# Reshaping a minibinder against a DUF2141 protein

The target is a DUF2141 domain-containing protein from the bacterial order Sphingomonadales. The binder is a 63-residue miniprotein with two helices and a trailing loop.

Target sequence: MLKRMLITAACLPLLAAEAAPQQASLHLTFEGLRSQKGSIRLCLWRDSAGYPDCAHGAGATKESVSAANPVIDITGLPPGDYAISAIHDENDNKKLDKSFIGMPTEGVAFSNNAKISFGPPKFDKARFHVEGDTTQTLRMRYFL

Starting binder: DSPQEREMRRLGRISVPVERRVKRLEKILKRDPGNKRAQRRLKAAKREMEILRSKIHDAGFSI

This is the structural model for those sequences.
Amino acid sequence: MLKRMLITAACLPLLAAEAAPQQASLHLTFEGLRSQKGSIRLCLWRDSAGYPDCAHGAGATKESVSAANPVIDITGLPPGDYAISAIHDENDNKKLDKSFIGMPTEGVAFSNNAKISFGPPKFDKARFHVEGDTTQTLRMRYFL
Amino acid sequence: DSPQEREMRRLGRISVPVERRVKRLEKILKRDPGNKRAQRRLKAAKREMEILRSKIHDAGFSI
Repeated sequence: MLKRMLITAACLPLLAAEAAPQQASLHLTFEGLRSQKGSIRLCLWRDSAGYPDCAHGAGATKESVSAANPVIDITGLPPGDYAISAIHDENDNKKLDKSFIGMPTEGVAFSNNAKISFGPPKFDKARFHVEGDTTQTLRMRYFL
Repeated sequence: DSPQEREMRRLGRISVPVERRVKRLEKILKRDPGNKRAQRRLKAAKREMEILRSKIHDAGFSI
């Protein structure tokens, strides 16, 4: 009985291996770019805190890719809900240029191609689930 | 394009000449600060600009 319990207890460390992190991948394609100049800069958000303010690195994963090849793979992601905010930084100044009235003068994009209605979409409209191999195709939108 | 996106582009288009007018009047007043006509025209152009700004929720476009 004691030897059988010791063998059973040895199986418990194997159950702890069940907590090993699951890894997901996100394949992003950007469409509708008006030029191949500069970079697409994006943030990957796990919650609404700081969303969509990517310029200050407010708790989000930052990625960039050349606008000449607007495709990126992001690996090693914990499964769960995410949102994406992105800019087409045509002059590579690492920020979204805006007019005096606050209108973006460069491209913007959001996950789910969430509707832009006089401001960025709320986090919940851009939120999508990432598990396994997930794909998002984002349309770059220009207002000037 | 959604109706909202088309309206945003329209507001963008009409704001360009207003912004140019503000900048030109500011240059005039830098050289001639006592120019009363330019002062009145600048106030009117800035009011027009603020009306356009109030139609845009721009505070969230920091990305």

The site is largely hydrophobic and built mostly from target loops, around F100 to P104, I116 to P120 and R141 to L144, with I87, V108 and F110 on nearby strands. Below, residues numbered above 63 belong to the target, and the rest belong to the binder unless stated otherwise.

All structures and binding outcomes here are computed, not measured. Each variant is made from, and compared with, the best design so far, called the working design.

## 1. R9->V/M49->T

R9, on the first helix, hydrogen-bonds to the backbone of target Y142 and rests against F143. M49, on the second, touches F100 and I101. In our computational screen, the pair is predicted to leave binding unchanged, so it is not kept.

V9 retains only F143 and T49 only F100, while V18 now reaches F100. The lost contacts may be dispensable here, or offset by the new one.

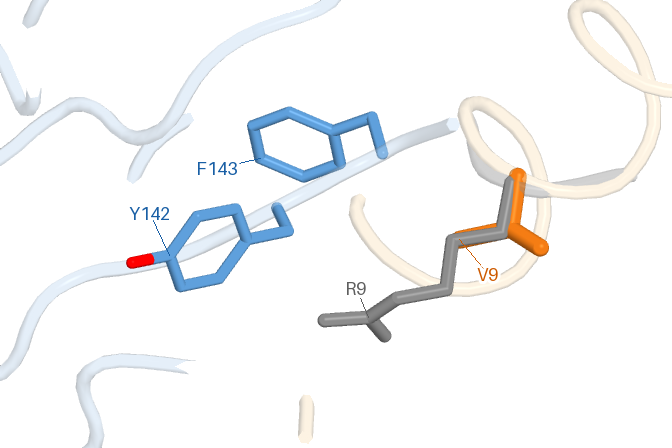
R9->V beside target Y142 and F143, with the old side chain gray, the new one orange and target residues blue. Only one of the repeated predictions is pictured each time, with dashes for its possible hydrogen bonds; the description keeps to bonds found in a majority of the models.

## 2. H57->K

H57, in the trailing loop, touches target F118 and G119 and shares a backbone hydrogen bond with F118. By the model's reckoning, this variant binds as well as the working design, which stays in place.

Lysine keeps the bond and the F118 contact, though it sits near the like charge of K122. A bond between backbones probably depends little on the side chain.

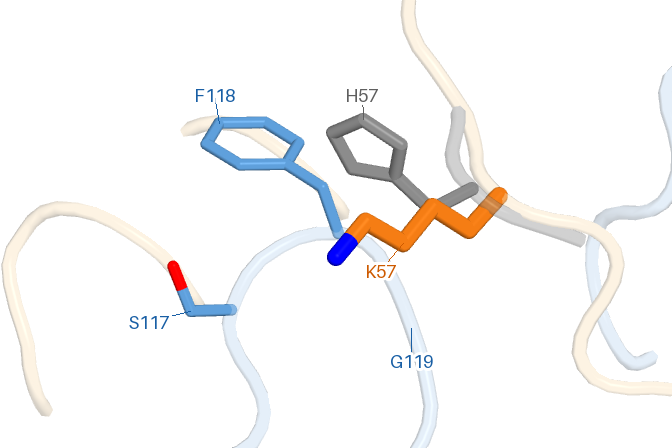
H57->K with target S117, F118 and G119.

## 3. L11->Y/E19->Y

On the first helix, L11 lies against target F118 and E19 against F100. The prediction is that these changes leave binding about the same, and neither is kept.

Each tyrosine meets its predecessor's partner. F118 gains contact with I56 but loses Q4 and H57, so the added rings seem to reshuffle the packing without improving it.

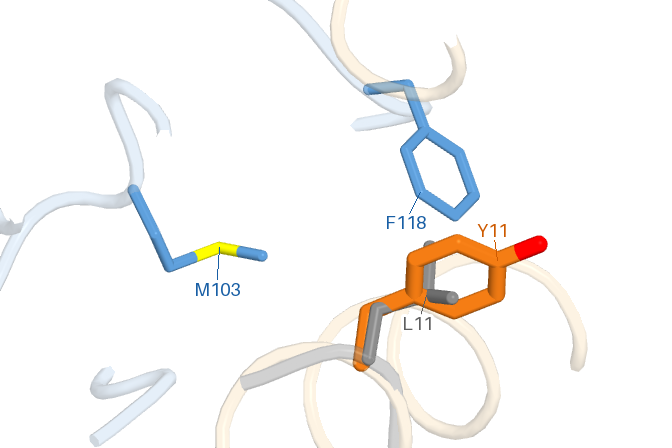
L11->Y with target M103 and F118.

## 4. E7->V/G12->V

E7 touches target F118, while G12, further along the first helix, only grazes M103 and L144. Our screen predicts weaker binding, and the variant is dropped.

The model cannot place this binder reliably, so there are no new contacts to explain the result. Valine favors helices poorly and might crowd position 12, but either change could be responsible.

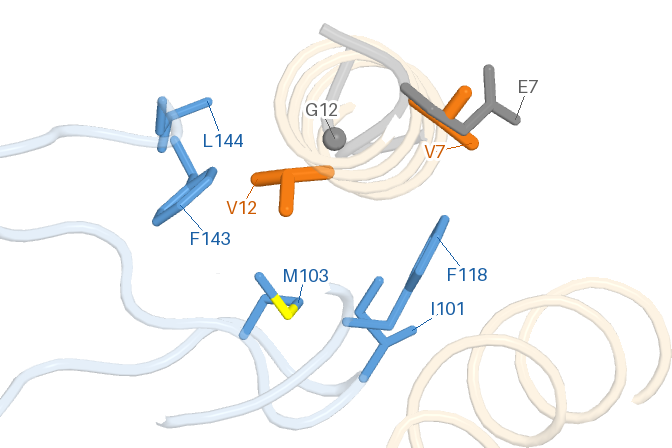
G12->V and E7->V with target I101, M103, F118, F143 and L144.

## 5. I56->L

I56, in the loop after the second helix, leans on target M103. By the model's reckoning, the leucine variant is a stronger binder, and it becomes the working design.

L56 keeps M103 and adds G102. Leucine is the same size as isoleucine but branches further from the backbone, a shape that probably fits this target loop better.

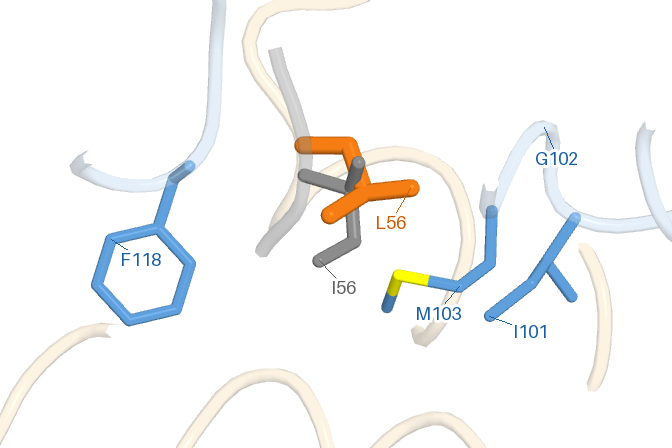
I56->L with target I101, G102, M103 and F118.

## 6. Q4->D/V16->L

In the working design, Q4 hydrogen-bonds to target K115 and also touches S117 and F118. V16, on the same helix, just brushes L144. The computed outcome is stronger binding, so both changes carry forward.

D4 hydrogen-bonds to S117 and stays against F118, L16 settles onto L144, and V22 now meets F100. Aspartate may suit the nearby serine, and leucine's extra reach may bury more hydrophobic surface, but their contributions cannot be separated.

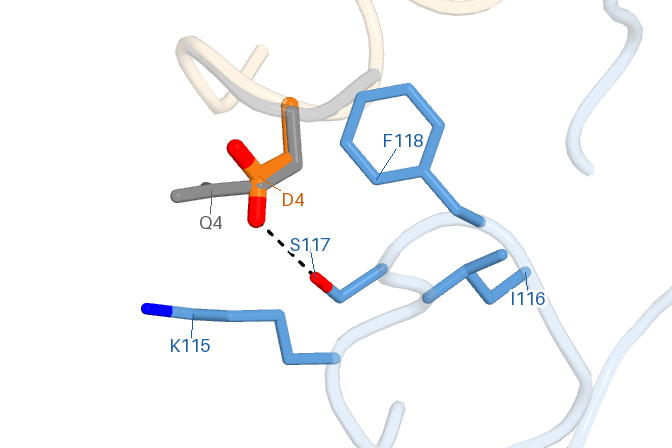
Q4->D with target K115, I116, S117 and F118.

## 7. I63->L

The binder's last residue, I63, nestles among target I87, L96, V108 and F110. In our screen, leucine is predicted to leave binding unchanged, so isoleucine stays.

L63 keeps those partners and adds target P52. This hydrophobic patch appears to accept either shape.

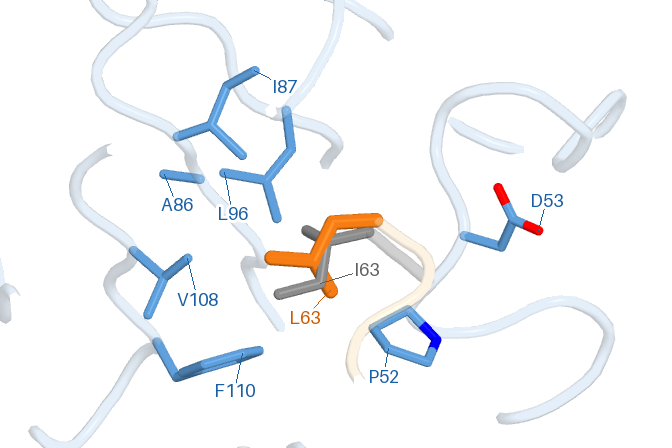
I63->L with target residues including P52, I87, L96, V108 and F110.

## 8. S2->G/R9->M

S2, ahead of the first helix, has only a glancing contact with target I116. R9 bonds to the Y142 backbone and touches F143. The model rates this variant a weaker binder, and it is set aside.

M9 keeps F143 but loses the bond, and G2 has no stable partner. Variant 1 lost that bond without a net penalty, so it is an incomplete explanation. Glycine may also loosen the start of the helix.

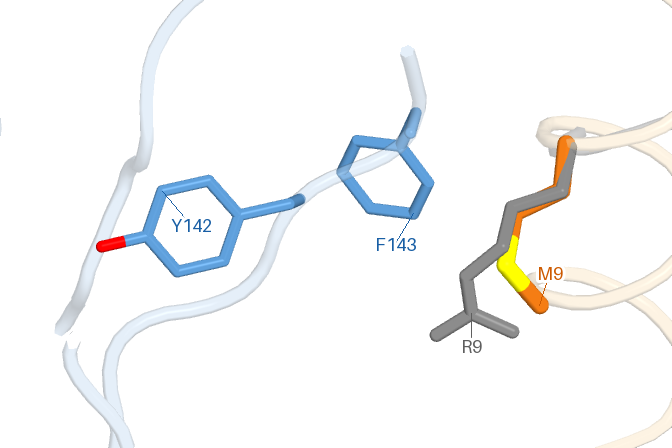
R9->M with target Y142 and F143.

## 9. D4->L/L56->Y

D4 bonds to target S117 and touches F118, while L56 now lies among I101, G102, M103 and F118. The prediction is that this pair weakens binding greatly, and it is discarded.

The binder shifts position. L4 loses the S117 bond, E7 and M8 leave F118, M8 also leaves I116, and R9 approaches the like-charged R141. Y56 bonds to the G102 backbone and the I63 backbone to K98, apparently without compensating. Tyrosine may be too bulky here, though the change at position 4 could also contribute.

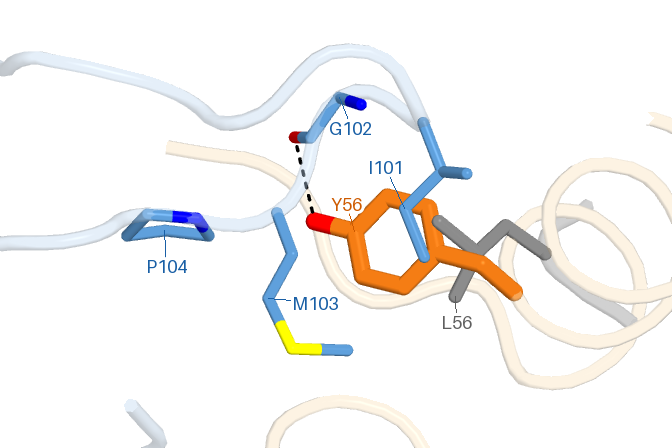
L56->Y with target I101 through P104, the old binder laid onto the new pose.

## 10. K23->R/F61->M

K23, on the first helix, touches target F100. In the trailing loop, F61 sits among P104, I116, F118, G119 and P120, its backbone bonded to K98. Our screen predicts weaker binding, so neither change stays.

R23 still meets F100. M61 loses F118 and bonds to the G102 backbone in place of K98. Since the change at 23 is conservative, losing the broad, rigid ring seems the likelier cause.

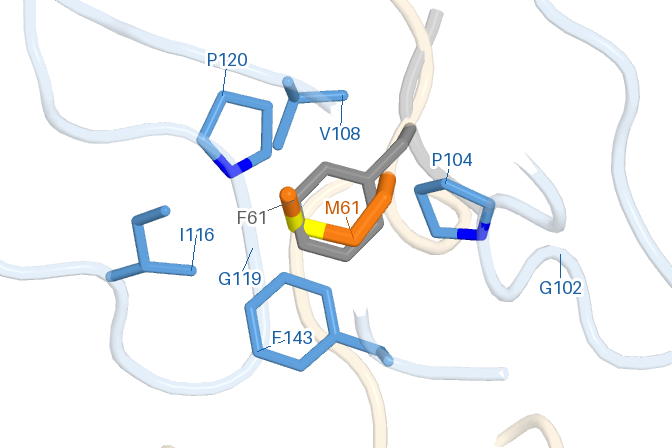
F61->M with target residues including G102, P104, I116, G119 and P120.

## 11. E7->F/S62->N

E7 rests against target F118, and S62, near the binder's end, skims target P52, D53 and K98. By the model's reckoning, this variant binds more weakly, and the working design stands.

F7 keeps F118, N62 hydrogen-bonds to K98, and M8 gains S117. These contacts do not explain the decline.

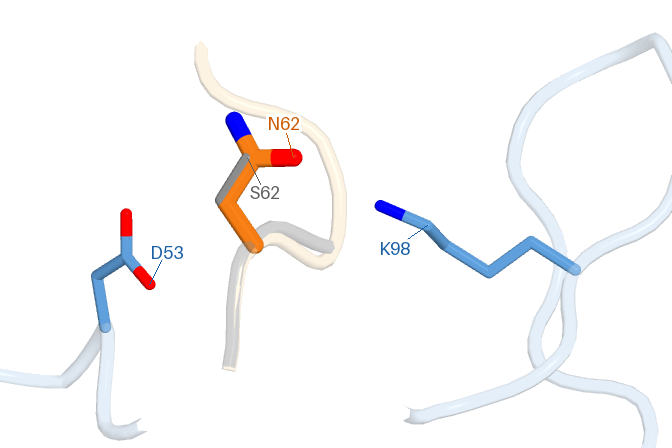
S62->N with target D53 and K98.

## 12. M49->F/G60->D

M49 touches target F100 and I101, while loop residue G60 lies at the fringe of K98, I101 and G102. Binding is expected to stay about the same, and the pair is not adopted.

F49 keeps the same partners, and D60 only grazes P120. R53 moves its hydrogen bond from the backbone of F100 to that of I101, L56 loses G102, and H57 loses its bond to F118, which A59 now touches. The interface seems able to absorb this rearrangement.

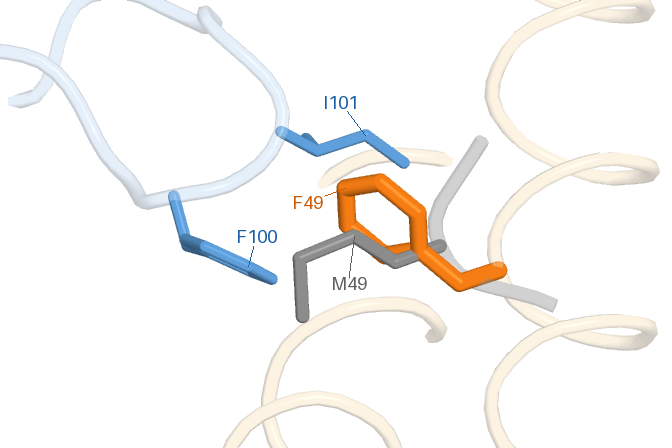
M49->F with target F100 and I101.

## 13. G12->M/L56->D

G12 makes faint contact with target M103 and L144, and L56 fits against I101, G102, M103 and F118. In our screen, the pair is predicted to weaken binding and is dropped.

M12 reaches S99, M103, F143 and L144, but D56 retains only M103. F118 loses its bond to H57 and its contact with F61. A charge in this hydrophobic spot is a plausible cause, although the larger residue at 12 may also hurt.

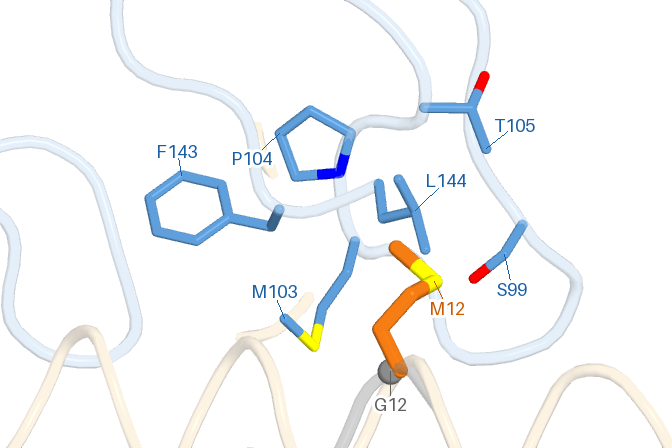
G12->M with target residues including S99, M103, F143 and L144.

## 14. M8->Y/G60->N

M8 extends from the first helix into target M103, I116, F118 and F143, while G60 is peripheral. The model makes this variant a far weaker binder, so it is discarded.

Y8 trades I116 for P104, and N60 brushes P120. L56 loses G102, H57 its F118 bond and F61 its F118 contact, despite gains that include a salt bridge from D1 to R141. Position 60 tolerated aspartate in variant 12, which suggests the trouble is a rigid ring replacing flexible methionine.

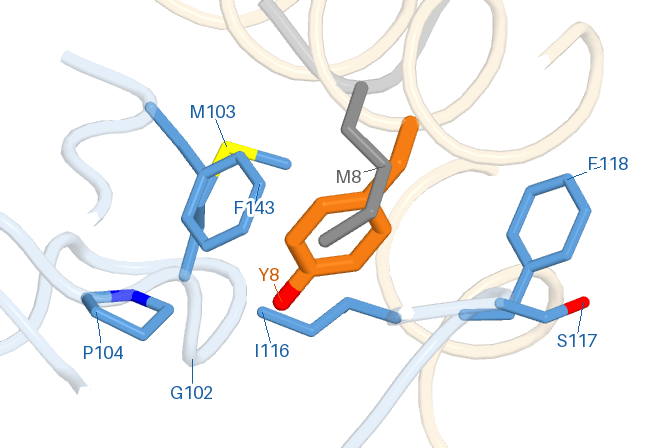
M8->Y with target residues including M103, P104, I116, F118 and F143.

## 15. E26->R/M49->I

E26, on the first helix, has no lasting contact with the target, and M49 lies against F100 and I101. The prediction is stronger binding, and both changes join the working design.

I49 keeps the same partners, while R26 only just reaches F100, so the contacts explain little. Isoleucine may fit more snugly, or the charge reversal may help, but neither change is tested alone.

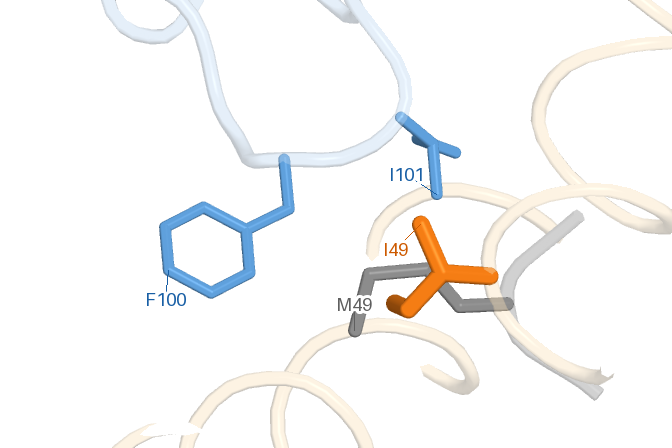
M49->I with target F100 and I101.

## 16. E5->Y/L52->F

E5 forms a salt bridge with target R141 and touches F143. L52, on the second helix, meets I101. Our screen predicts weaker binding, and the variant is not kept.

Y5 lies against R141 and F143 and bonds to the Y142 backbone, which R9 releases. F52 still meets I101. Contacts appear elsewhere, but F118 loses L11 and its bond to H57. Giving up the salt bridge may be the cost, though added bulk at 52 could matter too.

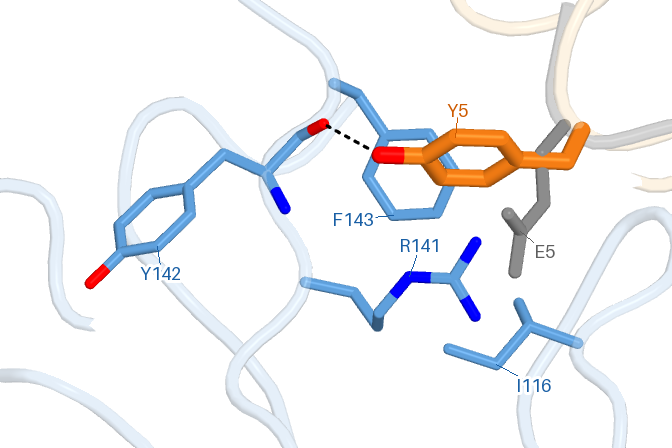
E5->Y with target I116, R141, Y142 and F143.

## The final design

The best design is variant 15, carrying Q4->D/V16->L/E26->R/M49->I/I56->L. It is predicted to bind far better than the start, and its interface is modelled with confidence.

Final binder: DSPDEREMRRLGRISLPVERRVKRLRKILKRDPGNKRAQRRLKAAKREIEILRSKLHDAGFSI

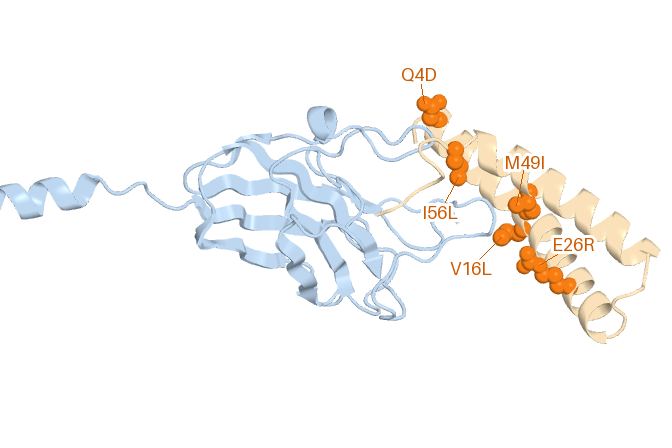
The final complex, with the target pale blue, the binder pale orange and side chains that differ from the start as orange spheres.

## What this target wants

The predictions favor hydrophobic side chains shaped to fit the target's loops. At the center, that means flexible M8 among M103, I116, F118 and F143, aromatic F61 against P104, I116 and P120, and leucine at 56 beside G102 and M103. That leucine is the only improvement traced to a single change.

Around this center, the predictions favor I49 against F100 and I101, tested together with R26, and L16 against L144, tested together with D4. Either isoleucine or leucine serves at 63. The polar links in the best design include D4 to S117, E5 to R141, and R9, R53 and H57 to the target's backbone.

The changes to avoid, all inferred from paired variants, are tyrosine at 8 or 56, a negative charge at 56, and losing the ring at 61 or the salt bridge at 5. Variants replacing E7 or G12 also fare worse, and tyrosines at 11 and 19 bring no net gain. On this surface, the predictions seem to reward fit more than added bulk.